Designing a nanobody against an arginine repressor

How do you grip a protein surface that is part oily and part charged? Our target is the arginine repressor from Acidobacteriota, possibly just one domain of it. At our site, helices present A20, L23, A24, L25 and L35 among the polar D21, K27 and T28, while loops add R14, E18 and L33. A binder has to cover the nonpolar groups without stranding the charges.

The target sequence: MNLDEAILSHLSRRPITEQADLLALLKTEGYDLTLSTLSRHFKKLNVRKEDGRYQRMRPAAVPTHPFTLQKVPPILIVVKTTPGFAQPMALALDQAALPSLAGTIAGDDTIFLAPREAALLDRLEQEVRGRLAMGL

The starting nanobody, numbered sequentially along its chain: EVQLQASGGGLVQPGGSLRLSCAASGITVSSAPWSWYRQAPGKQREVVATILISGGADYQDSVEGRFTISRDMAKNTVYLQMNSLKPEDTAVYFCNAIRVDPGLEEYWGQGTQVTVSS

Co-folded model of the target and the binder:
């Protein structure tokens, strides 16, 4: 279990109200941290103290918009969506680090996506549909 | 100056009980998490029990249900009640505190020997 997984595990199992308590729990698992190291991981994981306890905060989601998706073999996927929303949707897809995605180009209502190679076109379609269905 | 004085060890038969004490000065027991560690001959030091500032406790699997960590605010002391002792519990036991304000400091008490033999 890596450090980030250990942190989130302890935060989910019990309310943690003090950094010292989390450090003590992590030390029992063999993680000997400084406060500055813990603070960096909190920023990475988007962990803050809210309602008296440390917890992971979800980033604000881009609103879900209707879309259509069409494969254009061998190397293109075309996504159509609400005018004005293609660019934020494409940014979210780029930031999702989809394994099969080489890149995107977005206009006002249209996104072109390219797979890393032609053999990945079907895989990329599945990754993109799954990500868009989750609301980005 | 922070000082931790562990005591209460001794020789006991299997199935017996002991209560270890860690008297603290220079630090308030409710303001820090506390742990008991043990080290058997030829083995690495291992955590046995931890009590958090919040009051929650965490135990090594091999002692859960037999050992209880607690603290007494009036005496400024942390305890480890050890019941149903087994020969494998034989070790030197150490108390430990972590203080994060003003900076991260770790404090250790002297070891107290616990020997479980027939």
């Amino acid at each position: 279990m890596n450090l980030d997984e250990a942190i989130l595990s302890h935060l989910s199992r019990r309310p943690i109200t003090e950094q010292a308590d989390l450090l003590a729990l992590l030390k029992t698992e063999g993680y000997d941290l400084t406060l500055s190291t813990l603070s960096r991981h909190f920023k990475k994981l988007n962990v803050r103290k809210e309602d008296g306890r440390y917890q992971r905060m979800r980033p604000a989601a881009v609103p879900t918009h209707p879309f259509t998706l069409q494969k254009v073999p061998p190397i293109l996927i075309v996504v159509k969506t609400t005018p004005g929303f293609a660019q934020p949707m494409a940014l979210a897809l780029d930031q999702a680090a989809l394994p099969s995605l080489a890149g995107t180009i977005a206009g006002d209502d249209t996104i072109f996506l390219a797979p890393r190679e032609a053999a990945l076109l079907d895989r990329l379609e599945q990754e993109v549909r799954g990500r868009l269905a989750m609301g980005l | 100056e922070v000082q931790l004085q562990a005591s209460g060890g001794g020789l006991v038969q299997p199935g017996g009980s002991l209560r270890l004490s860690c008297a603290a000065s220079g630090i308030t027991v409710s303001s820090a998490p506390w742990s008991w560690y043990r080290q058997a001959p030829g083995k690495q030091r291992e955590v046995v029990a931890t009590i958090l500032i919040s009051g929650g406790a965490d135990y090594q699997d091999s002692v859960e249900g037999r050992f209880t960590i607690s603290r007494d605010m009036a005496k400024n002391t942390v305890y480890l009640q050890m019941n149903s002792l087994k020969p494998e519990d034989t070790a030197v036991y150490f108390c430990n505190a972590i203080r994060v304000d003003p900076g991260l400091e770790e404090y250790w008490g002297q070891g107290t020997q616990v020997t479980v033999s027939s």

This binder meets the site with all three of its CDR loops and with framework residue V47, which rests on target T28. Every structure and binding effect here comes from computer modelling, and none from measurement. We compare each design with the best one so far, the parent sequence.

Design 1. P33→D, in CDR1, is predicted to reduce affinity sharply. In the parent, this proline lies against target A20 and A24, and with aspartate the model finds no reliable way to dock the binder. Two alanine methyl groups offer a carboxylate nothing in return for the water it gives up, which may be the trouble. We keep proline.

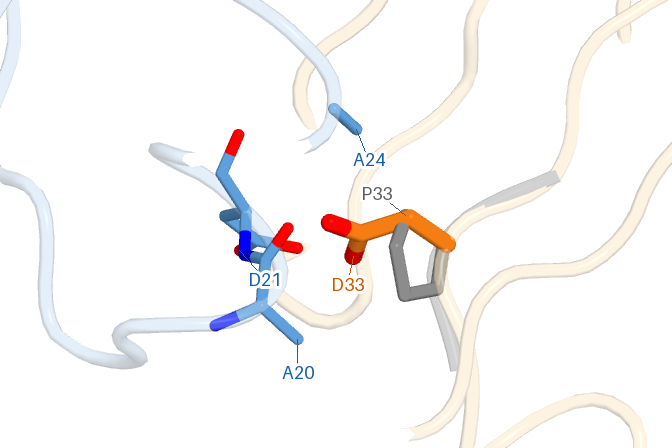
P33→D laid onto the parent's pose near target A20, D21 and A24, with the old side chain gray, the new one orange and target residues blue. Throughout, dashed lines are the polar contacts of just the one model drawn; the discussion ignores those that don't recur across predictions.

Design 2. Next comes I98→L, in CDR3: a probable improvement. Isoleucine touches target A24, whereas leucine touches both A24 and L23. The two are isomers, but leucine branches farther from the backbone, and that shape seems to fit this nonpolar stretch of helix better. This design becomes the parent sequence.

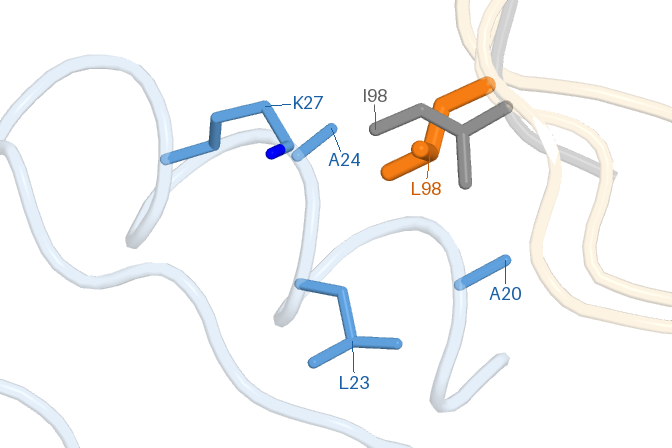
I98→L with target A20, L23, A24 and K27.

Design 3. If we make A57→T/L104→V, the binder is expected to bind better. In CDR2, A57 only grazes target R14, while T57 forms a backbone hydrogen bond to it. In CDR3, L104 brushes target L23, L33 and T34, and the smaller valine adds a light touch on L35. Either change could be responsible, and both go forward into the new parent.

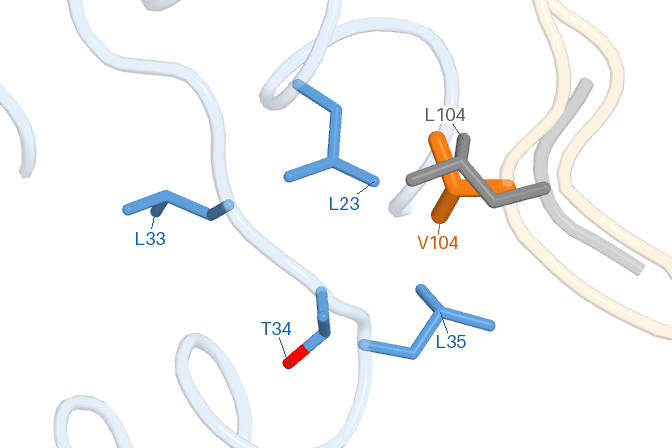
L104→V with target L23, L33, T34 and L35.

Design 4. Now we evaluate L52→A/S54→Y, both in CDR2, and the prediction is a far looser binder. The parent's L52 lies against target D21 and L25, and S54 makes a backbone hydrogen bond to D21. The variant has no dependable pose. Alanine may leave a cavity, tyrosine may crowd the loop, or both. We discard the pair.

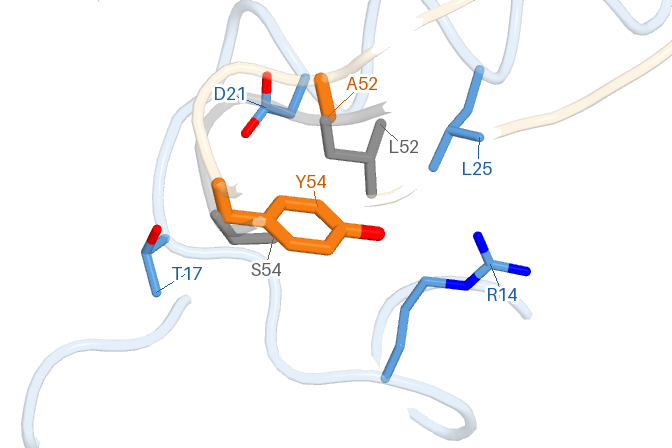
L52→A/S54→Y with target R14, T17, D21 and L25.

Design 5. We change the binder by D58→H, in CDR2, and the computed result is no net effect. Aspartate forms a salt bridge with target R14 and touches L25. Histidine gives up the bridge, stays on L25 and reaches T28, while binder L98 picks up target K27. Extra packing plausibly offsets the lost ion pair. The parent stands.

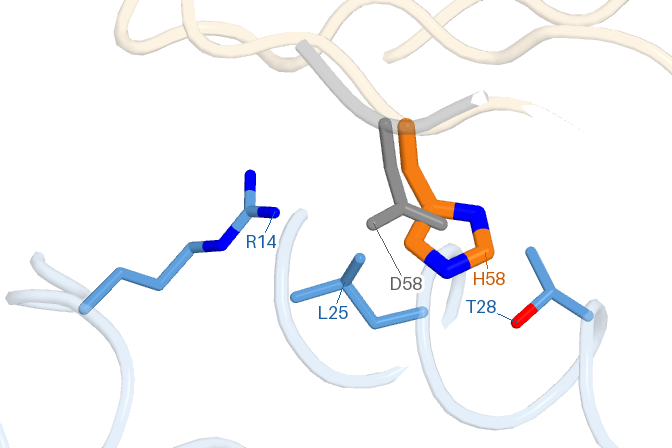
D58→H with target R14, L25 and T28.

Design 6. G56→W, also in CDR2, is modelled as neutral for affinity. Glycine hardly meets target R14, whereas tryptophan lies against R14 and P15, and binder L98 again reaches K27. But binder T57 loses its hydrogen bond to R14, and D58 comes off L25. The big ring appears to gain its contacts at its neighbours' expense, so glycine stays.

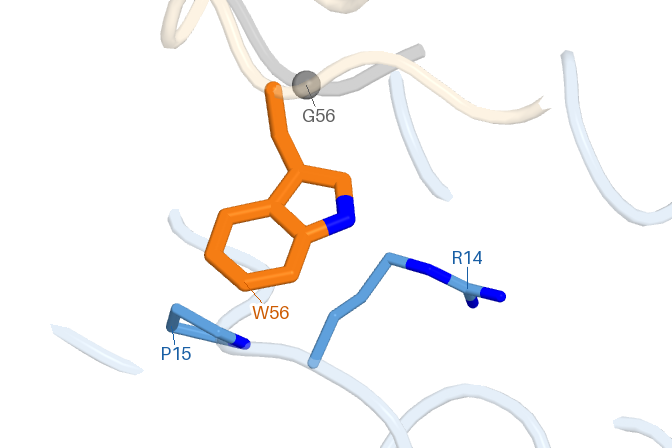
G56→W with target R14 and P15.

Design 7. Back in CDR3, we try L98→D: probably a severe impairment. Leucine sits against target L23 and A24, while aspartate only skims those two and K27. Binder V100 also loses its packing on A20, and E106 its packing on K27. Even with a lysine nearby, this spot seems to call for hydrocarbon, and we keep leucine.

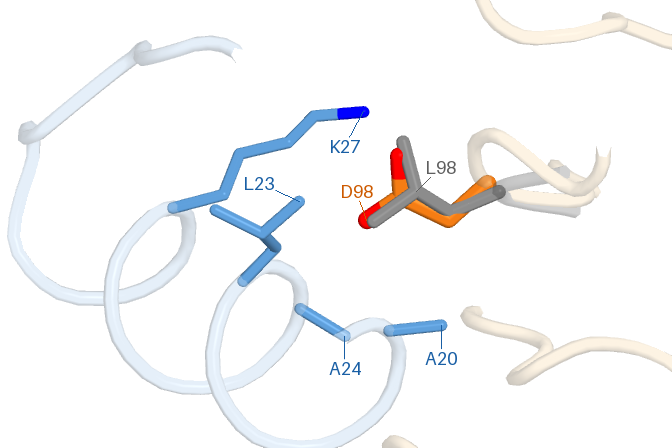
L98→D with target A20, L23, A24 and K27.

Design 8. If we make S54→Q, in CDR2, the binder should bind about equally well, by prediction. Glutamine keeps serine's backbone hydrogen bond to target D21, and adds bonds to T17 and to the backbone at P15 and T17. Why no gain? Perhaps these bonds merely replace ones to water, and holding a flexible side chain still has a cost. Serine remains.

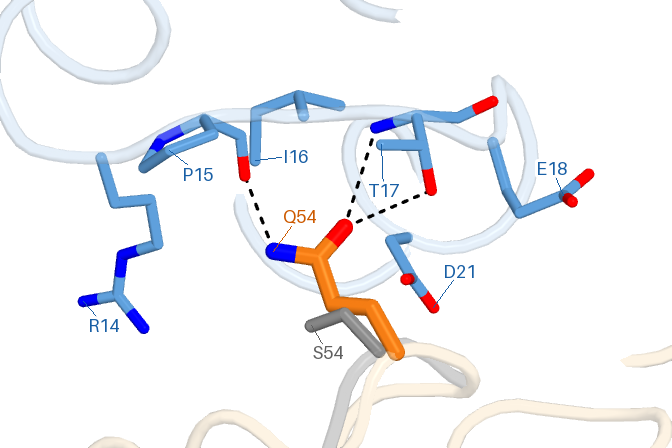
S54→Q with target R14, P15, I16, T17, E18 and D21.

Design 9. With P102→D, in CDR3, we get a predicted tighter binder. The proline has no lasting contact with the target, and aspartate only brushes L35. However, binder V104 now settles against L35. Proline restricts the backbone, so replacing it may let the loop sit better. This is our new parent sequence.

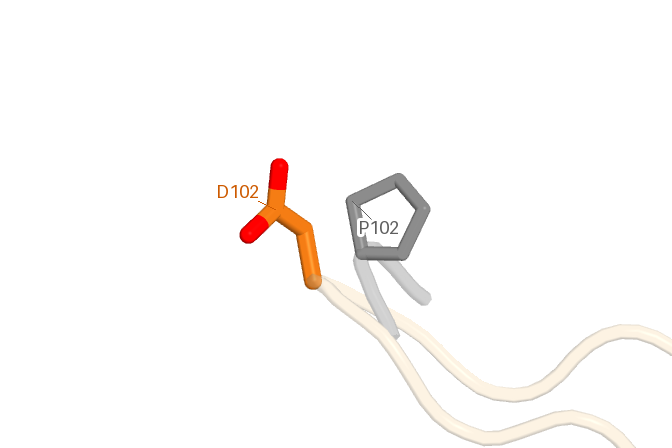
P102→D, with no target residue close enough to be drawn.

Design 10. We apply D58→H to this new parent, and no net effect on binding is predicted. As before, the salt bridge to target R14 goes, L25 contact stays and T28 contact appears. Target K27 gains packing from binder L98 and loses it from E106. It looks like another even trade, and we stay with aspartate.

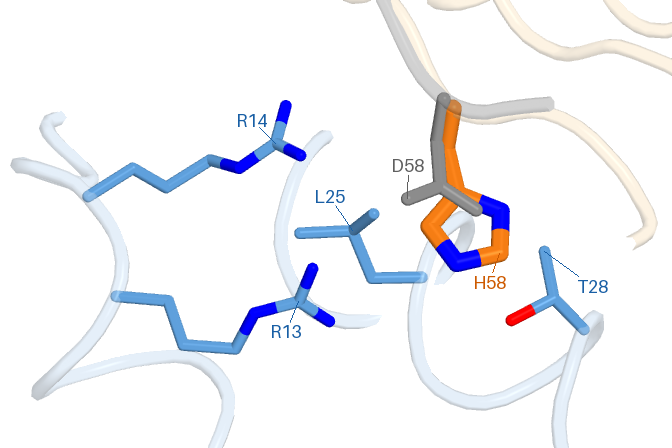
D58→H with target R13, R14, L25 and T28.

Design 11. I53→N/E106→A is computed to reduce affinity greatly. In CDR2, asparagine keeps isoleucine's contact with target E18 and its backbone bond to D21, and adds a hydrogen bond to E18, but no longer packs against D21. In CDR3, alanine loses both the salt bridge and the packing that glutamate makes with target K27. A new hydrogen bond from binder S54 to D21 and a contact from V100 to L23 do not compensate. The missing ion pair is a plausible cause, but so is the missing isoleucine. Neither change is kept.

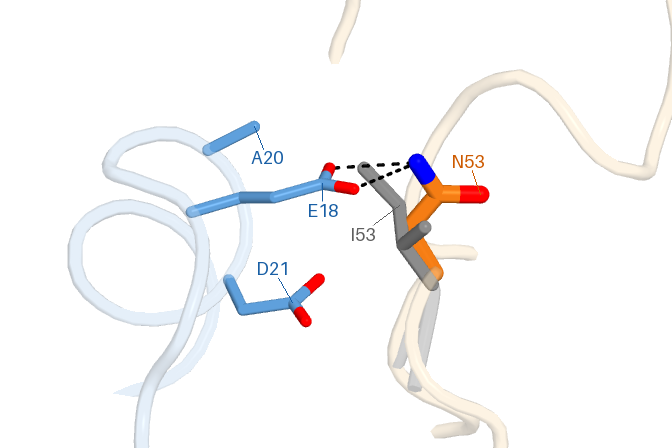
I53→N with target E18, A20 and D21.

Design 12. Now G103→Y, in CDR3: probably a wash, the model says. Tyrosine, like glycine, only grazes target L35, although binder V100 gains contact with L23. The ring apparently finds little surface to cover, and the parent is unchanged.

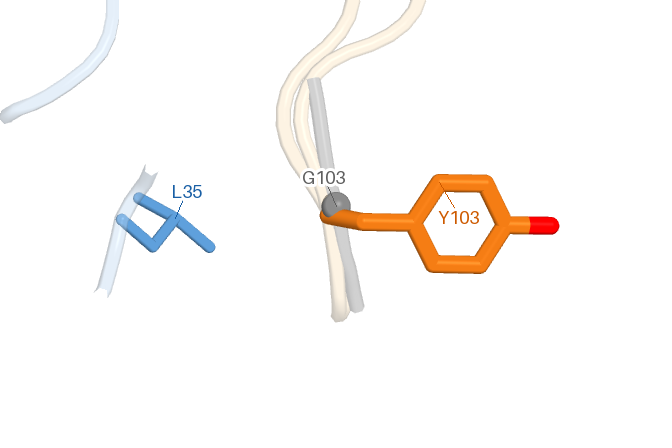
G103→Y with target L35.

Design 13. If we make G103→E instead, binding is expected to stay about the same. The contact with target L35 remains faint, and binder V100 again reaches L23. Since a ring and a charge are both tolerated, this side chain probably faces mostly water. We keep glycine.

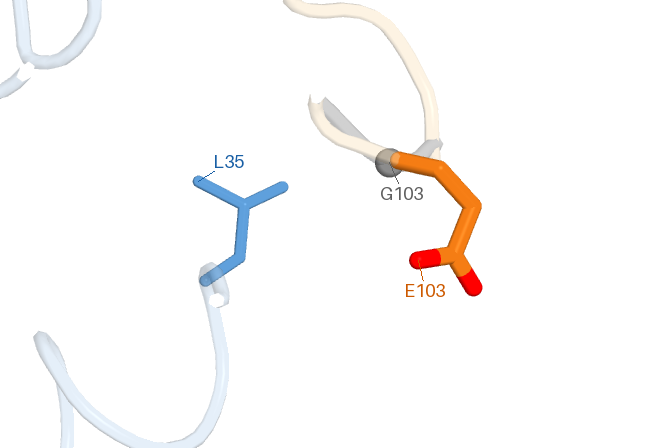
G103→E with target L35.

Design 14. We evaluate E106→D, in CDR3, and the modelled binder is about as tight as its parent. The shorter acid keeps the salt bridge to target K27, but loses the packing there and sits near the like charge of target D32. Binder V100 gains L23. Either acid seems able to serve the lysine, and glutamate stays.

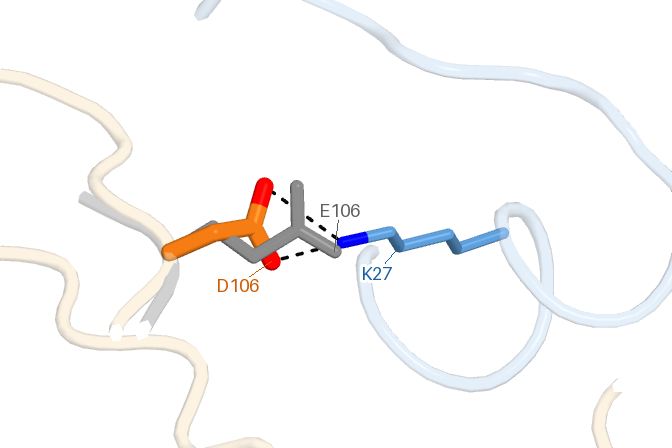
E106→D with target K27.

Design 15. We change the binder by D102→M, in CDR3, and the calculation shows no net effect. Methionine, like aspartate, scarcely reaches target L35. This suggests that the earlier gain at this position comes from removing proline, with little owed to the negative charge. Aspartate is retained.

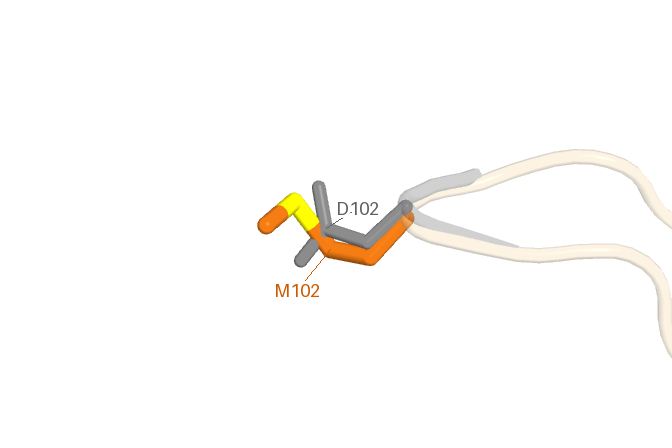
D102→M, with no target residue close enough to be drawn.

The best overall is design 9, carrying A57→T/I98→L/P102→D/L104→V. It is predicted to bind far better than the starting nanobody, with moderate confidence in the modelled interface.

Its sequence: EVQLQASGGGLVQPGGSLRLSCAASGITVSSAPWSWYRQAPGKQREVVATILISGGTDYQDSVEGRFTISRDMAKNTVYLQMNSLKPEDTAVYFCNALRVDDGVEEYWGQGTQVTVSS

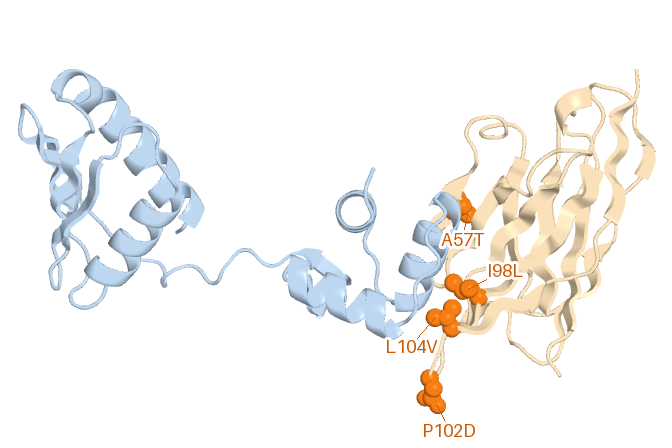
The whole final complex, with the target pale blue, the binder pale orange and the side chains that differ from the start as orange spheres.

So what does this target want? The predictions favor nonpolar side chains over its helical patch: binder P33 on A20 and A24, L98 on L23 and A24, V100 on A20 and L35, and V104 on L35, with V47 on T28. In CDR2, they favor keeping L52 against target R14, D21 and L25, and I53 against E18 and D21. Backbone hydrogen bonds tie binder positions 53 and 54 to D21, and 57 to R14.

Around that core, the models support an acid at binder position 106, facing target K27, and accept either aspartate or histidine at 58. At 102, aspartate and methionine both look preferable to proline. Larger side chains at 56 and 103, or glutamine at 54, bring no predicted gain. What the predictions warn against is aspartate at 33 or 98, and the pairs L52→A/S54→Y and I53→N/E106→A, whose individual costs remain unresolved.